A tyrosine near the start of the target chain stands between a greasy patch and a polar one, offering a binder both an aromatic face and a hydroxyl. The target is a helix-turn-helix type 11 domain-containing protein from Fulvivirga, possibly one domain of it. Every structure and outcome here is computed, and none is measured.

Target sequence: MKFEQYLKNIERLDQLIRLKNTGCPDSLASRLHLSRSTLYRYLDLMKSMGAPITYDLFRESFIYEYPVNFAMGFHEVYCPEEHPFCLEANTF

Starting minibinder: SNFNFAEDPRMRLKFLLLLYRIMRGELDEETLKEIKEVVQSFPDEEIEEEDREAVEEIRKEIAAEQ

Each mutant is made from, and compared with, the working design, the best one so far. Changes are always in the binder.

## Mutant 1: position 15

Tyrosine goes in place of Phe15, which sits in helix 1 against target Phe3, Leu7, Ile10 and Met49. Predicted affinity decreases. The mutant cannot be placed reliably on the target; a hydroxyl may be costly to bury among these nonpolar side chains.

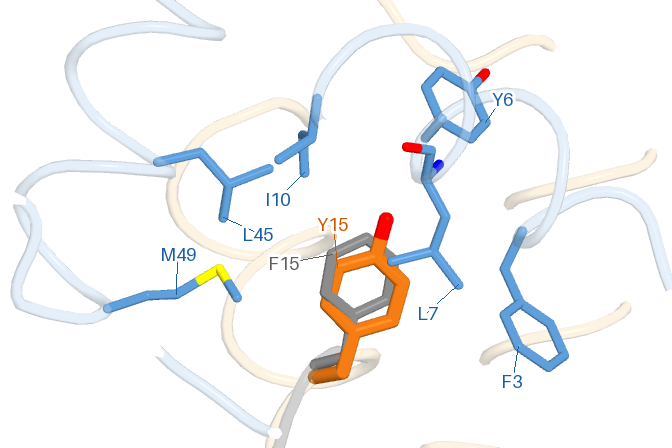
Tyrosine in place of Phe15 near target Phe3, Leu7, Ile10 and Met49, with the old side chain gray, the new one orange and target residues blue. The close-ups each come from a single predicted structure, whose polar contacts are dashed; the text counts only contacts that most of the models share.

## Mutant 2: position 6

Leucine goes in place of Ala6, a loop residue with no lasting target contact. Predicted affinity increases sharply, and this becomes the working design. Leu6 reaches target Phe3 and Leu7, probably covering greasy surface that alanine cannot. Binder Asn2 also meets target Phe70, and binder Phe3 meets target Glu11.

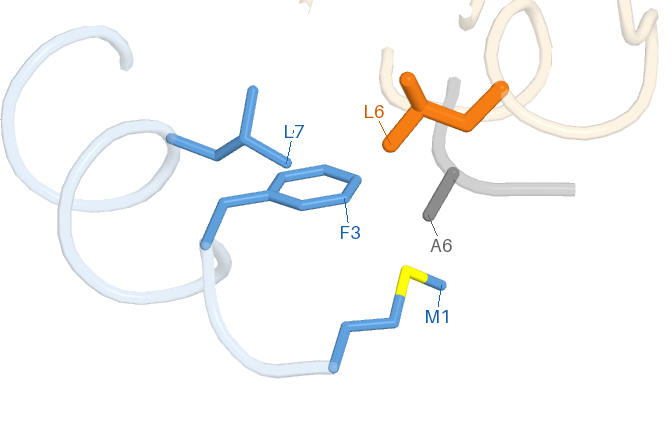
Leucine in place of Ala6, with target Met1, Phe3 and Leu7.

## Mutant 3: position 3

This mutant has tyrosine in place of binder Phe3, a loop residue touching target Leu7, Glu11 and Phe70. It scores below the working design. The tyrosine holds no steady contact, and binder Asn2 leaves target Phe70, suggesting that the hydroxyl unseats this loop.

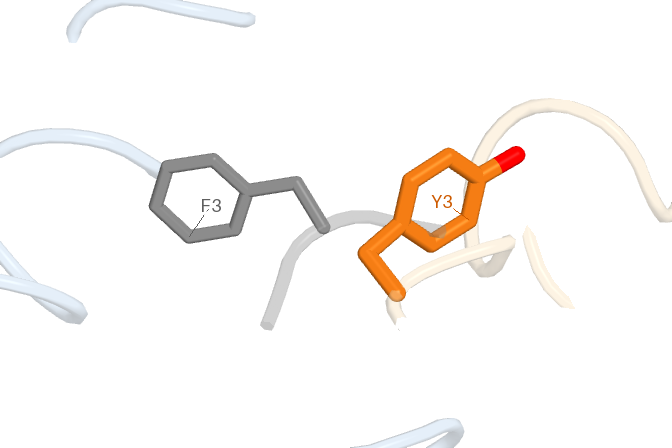
Tyrosine in place of binder Phe3, with the old binder laid onto the new pose and no target residue near enough to draw.

## Mutant 4: positions 18 and 26

Threonine goes in place of both Leu18 and Glu26 in helix 1. The leucine touches target Leu45 and Ser48; the glutamate hydrogen-bonds to target Tyr6 and Thr38 and forms a salt bridge with Arg41. A weaker binder is expected. Thr18 only grazes its neighbours, while Thr26 touches target Thr38 and Arg41 without the polar bonds. Either loss could be responsible.

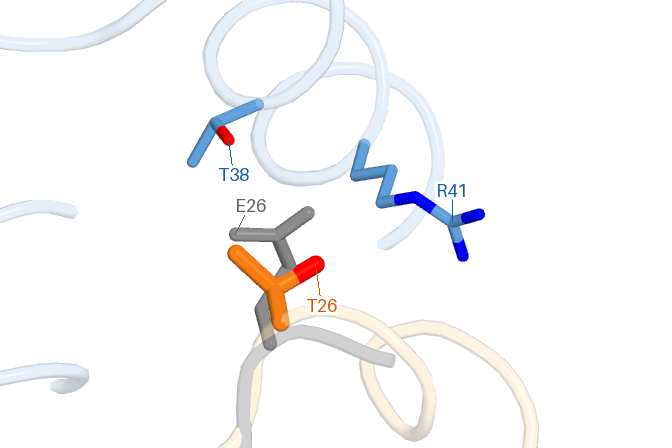
Threonine in place of Glu26, with target Thr38 and Arg41.

## Mutant 5: position 31

Methionine goes in place of Thr31 in helix 2, which hydrogen-bonds to the backbone of target Lys2 and touches Phe3 and Tyr6. Predicted affinity is about unchanged, so threonine stays. Methionine keeps both aromatic contacts, and its greater nonpolar surface may offset the missing hydrogen bond.

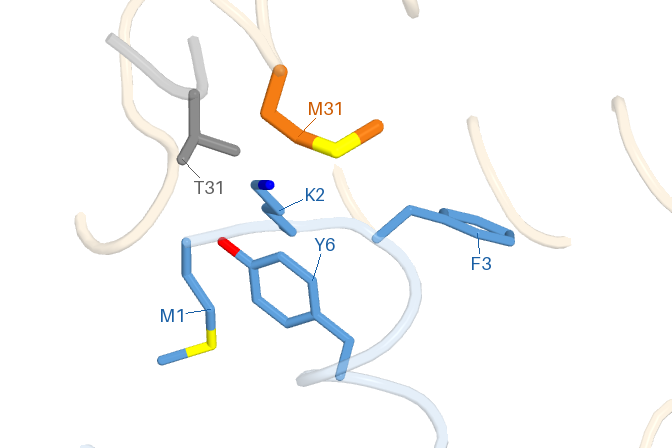
Methionine in place of Thr31, with target Lys2, Phe3 and Tyr6.

## Mutant 6: positions 3 and 27

Tyrosine in place of binder Phe3 comes with lysine in place of Leu27. These loop residues touch target Leu7, Glu11 and Phe70, and target Tyr6, respectively. The predicted effect is strongly negative, and no dependable binding arrangement emerges. Tyrosine alone costs less, so trading leucine for a charged side chain probably adds to the damage.

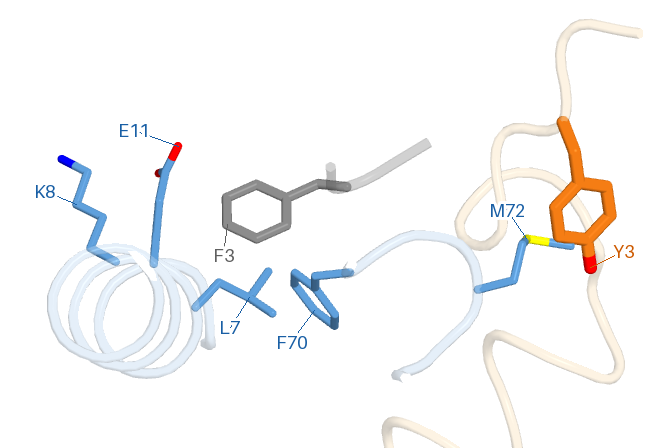
Tyrosine in place of binder Phe3, with the mutant laid onto the earlier design's pose near target Leu7, Glu11 and Phe70.

## Mutant 7: positions 1 and 3

Threonine goes in place of Ser1, which has no regular target partner, and tyrosine in place of binder Phe3, beside target Leu7, Glu11 and Phe70. The mutant scores far below the working design. Neither new residue holds a contact. The contacts do not explain why this pair fares worse than tyrosine alone.

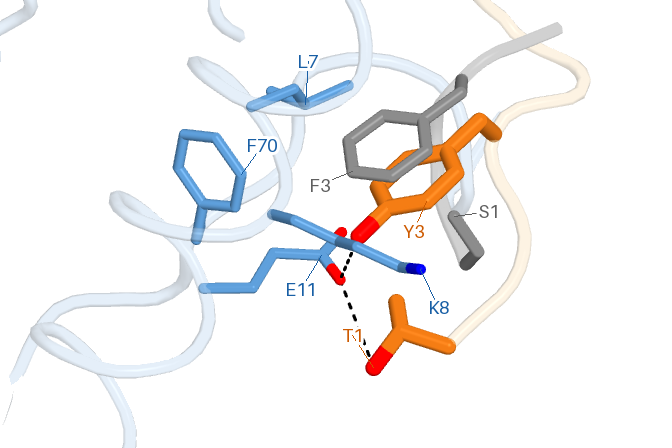
Tyrosine in place of binder Phe3 and threonine in place of Ser1, with target Leu7, Glu11 and Phe70.

## Mutant 8: positions 15 and 34

Tryptophan goes in place of Phe15, amid target Phe3, Leu7, Ile10 and Met49. Lysine goes in place of Glu34 in helix 2, which touches target Lys2 and Phe3 and hydrogen-bonds to the Lys2 backbone. Predicted affinity decreases steeply, and the binder's placement is uncertain. The larger ring may crowd its pocket, or the new lysine may repel target Lys2.

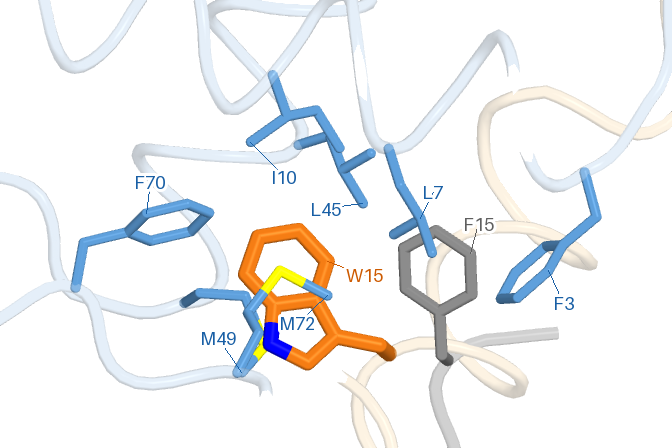
Tryptophan in place of Phe15, with target Phe3, Leu7, Ile10 and Met49.

## Mutant 9: positions 18 and 25

Helix 1 takes lysine in place of Leu18, which touches target Leu45 and Ser48, and glutamate in place of Gly25, which has no stable contact. This is expected to be a stronger binder, and both changes enter the working design. Lys18 touches only target Ser48, while Glu25 forms a salt bridge with target Arg41. That charge pair, or a steadier helix without glycine, could help, but neither change is tested alone.

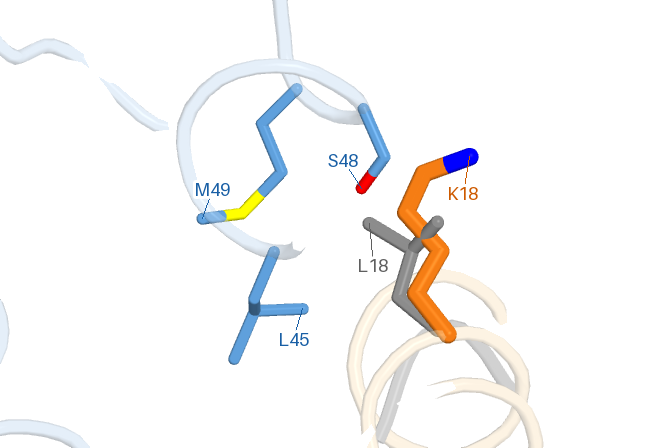
Lysine in place of Leu18, with target Leu45, Ser48 and Met49.

## Mutant 10: position 54

Valine goes in place of Ala54, in helix 3 and out of contact with the target. The predicted effect is negative. Valine makes no steady contact either, so the cause is probably indirect: side chains branched close to the backbone suit helices less well than alanine.

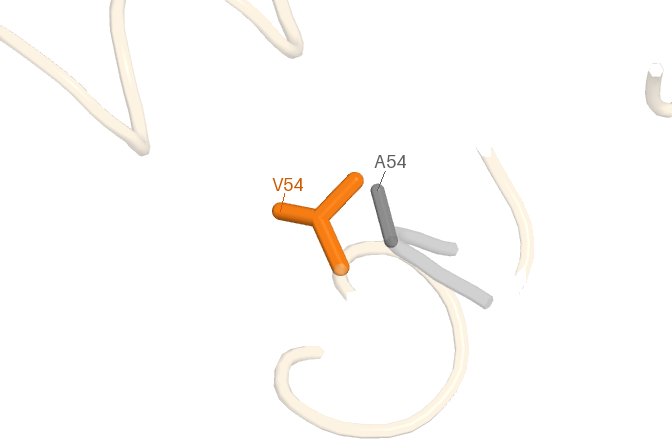
Valine in place of Ala54, with no target residue near enough to draw.

## Mutant 11: positions 6 and 41

Alanine goes in place of Leu6, now touching target Met1, Phe3 and Leu7, and glutamate in place of Ser41, a helix 2 residue with no target partner. A much weaker binder is expected. Neither replacement engages the target. Given mutant 2, losing the leucine is the likely main cause, though the glutamate may contribute.

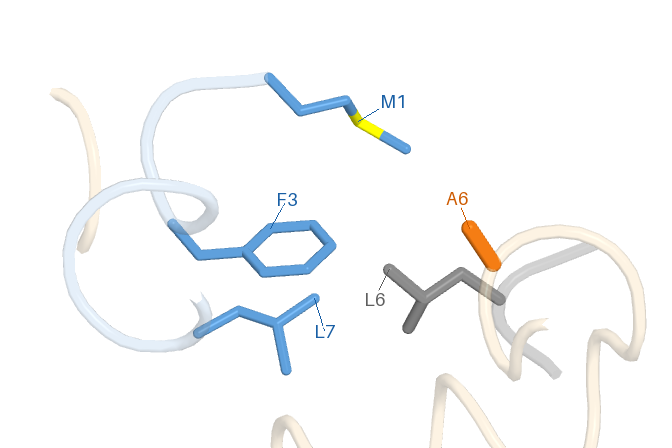
Alanine in place of Leu6, with target Met1, Phe3 and Leu7.

## Mutant 12: position 3

Tryptophan goes in place of binder Phe3, next to target Leu7, Glu11 and Phe70. The mutant scores about level with the working design and is not kept. Tryptophan retains those contacts, adds target Ile10 and Met49, and hydrogen-bonds to Glu11, while binder Arg12 leaves target Phe3. There seems to be room here, so size is unlikely to be tyrosine's problem.

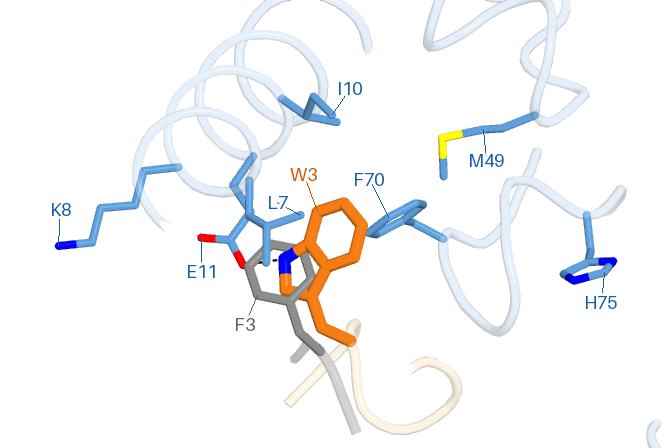
Tryptophan in place of binder Phe3, with target Leu7, Ile10, Glu11, Met49 and Phe70.

## Mutant 13: position 27

The change is phenylalanine in place of Leu27, which rests against target Tyr6. Predicted affinity decreases greatly. The ring still touches Tyr6, but binder Asp28 loses its hydrogen bonds to target Gln5 and Tyr6 and pairs with Lys2 instead. A side chain of different shape may disturb this loop.

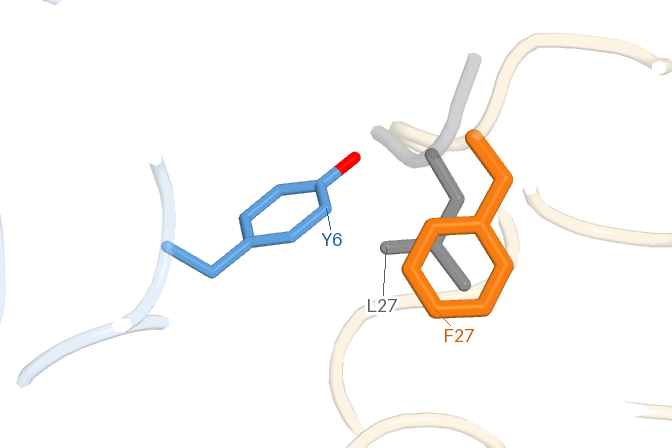
Phenylalanine in place of Leu27, with target Tyr6.

## Mutant 14: position 16

Asparagine goes in place of Leu16, a helix 1 contact for target Phe3. The result scores well below the working design. Asparagine scarcely reaches the ring, and binder Asp28 loses its bonds to target Gln5 and Tyr6. A short polar side chain probably covers the ring poorly and may weaken the helix.

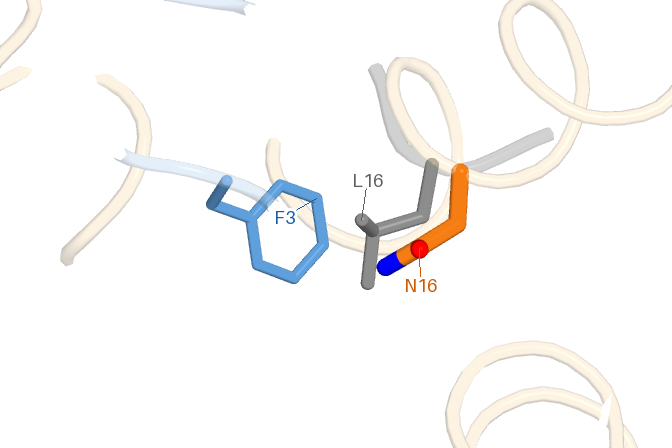
Asparagine in place of Leu16, with target Phe3.

## Mutant 15: position 27

Isoleucine goes in place of Leu27, the loop's contact with target Tyr6. Predicted affinity decreases. Isoleucine only brushes that ring, and binder Asp28 trades its hydrogen bond to target Gln5 for one to the Met1 backbone. As with phenylalanine, being nonpolar seems insufficient without leucine's shape.

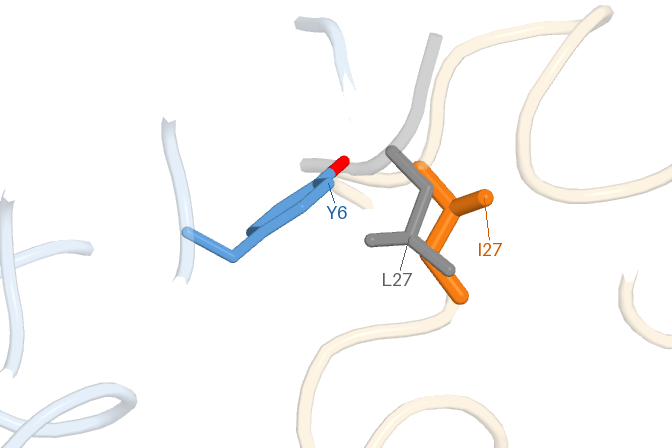
Isoleucine in place of Leu27, with target Tyr6.

## Mutant 16: positions 15 and 34

Tryptophan goes in place of Phe15, among target Phe3, Leu7, Ile10 and Met49, and methionine in place of Glu34, beside target Lys2 and Phe3. The predicted effect is heavily negative. The binder shifts, Trp15 exchanges target Ile10 for Met72, and Met34 keeps only target Phe3. Crowding is plausible, but both Trp15 mutants also remove the Glu34 hydrogen bond, so the causes remain entangled.

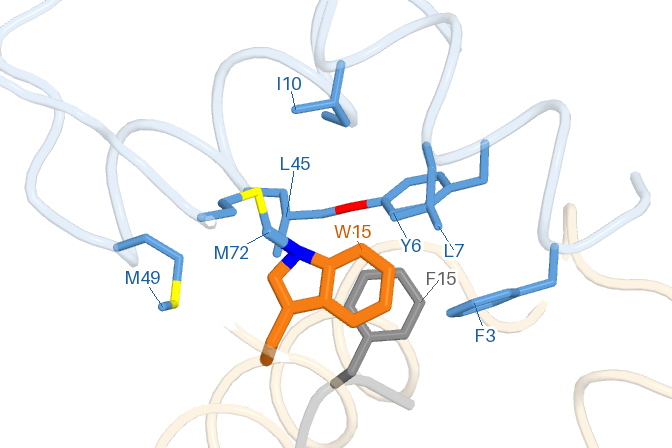
Tryptophan in place of Phe15, with target Phe3, Leu7, Ile10, Met49 and Met72.

## Mutant 17: position 26

Aspartate goes in place of Glu26, which hydrogen-bonds to target Thr38 and forms a salt bridge with Arg41. Predicted affinity increases, and the change is kept. Asp26 preserves both bonds and gains a backbone hydrogen bond to target Tyr6, while binder Met23 reaches target Leu45. The shorter acid may allow a closer fit while retaining the charge that threonine lacks.

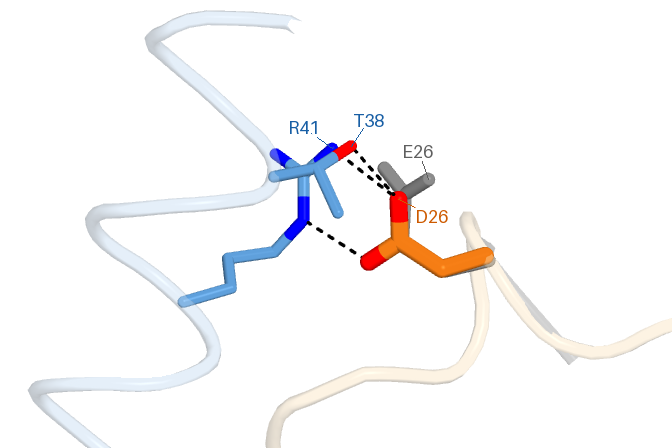
Aspartate in place of Glu26, with target Thr38 and Arg41.

## What the target wants

Mutant 17 is the best design overall, carrying Leu6, Lys18, Glu25 and Asp26. It is expected to bind much more strongly than the start, and its interface is modelled with confidence.

Final sequence: SNFNFLEDPRMRLKFLLKLYRIMREDLDEETLKEIKEVVQSFPDEEIEEEDREAVEEIRKEIAAEQ

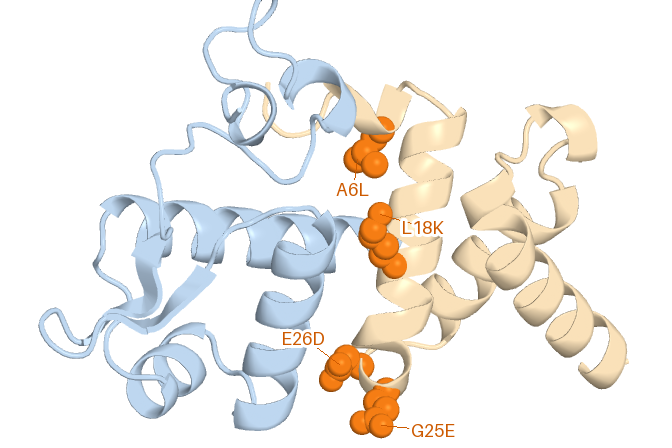
The final complex, with the target pale blue, the binder pale orange and side chains that differ from the start as orange spheres.

The predictions favor nonpolar cover for target Phe3, Leu7, Ile10 and Met49: binder leucines at 6 and 16, phenylalanine at 15, and phenylalanine or tryptophan at 3. Against target Tyr6 they favor leucine at 27. Binder Leu19, Ile22 and Met23 extend the nonpolar face across target Tyr6, Tyr42 and Leu45, though none is varied.

At the polar edge, they favor acids facing target Arg41: aspartate at 26, and glutamate at 25, tested only alongside Lys18. Binder Asp28 and Glu34 supply hydrogen bonds near the start of the target chain, and position 31 accepts threonine or methionine.

The predictions argue against tyrosine at 3 or 15, alanine at 6, asparagine at 16, phenylalanine or isoleucine at 27, and valine at 54. Tryptophan at 15, threonine at 18 or 26, lysine at 27 and replacements for Glu34 also look unfavorable, though each appears only in paired changes.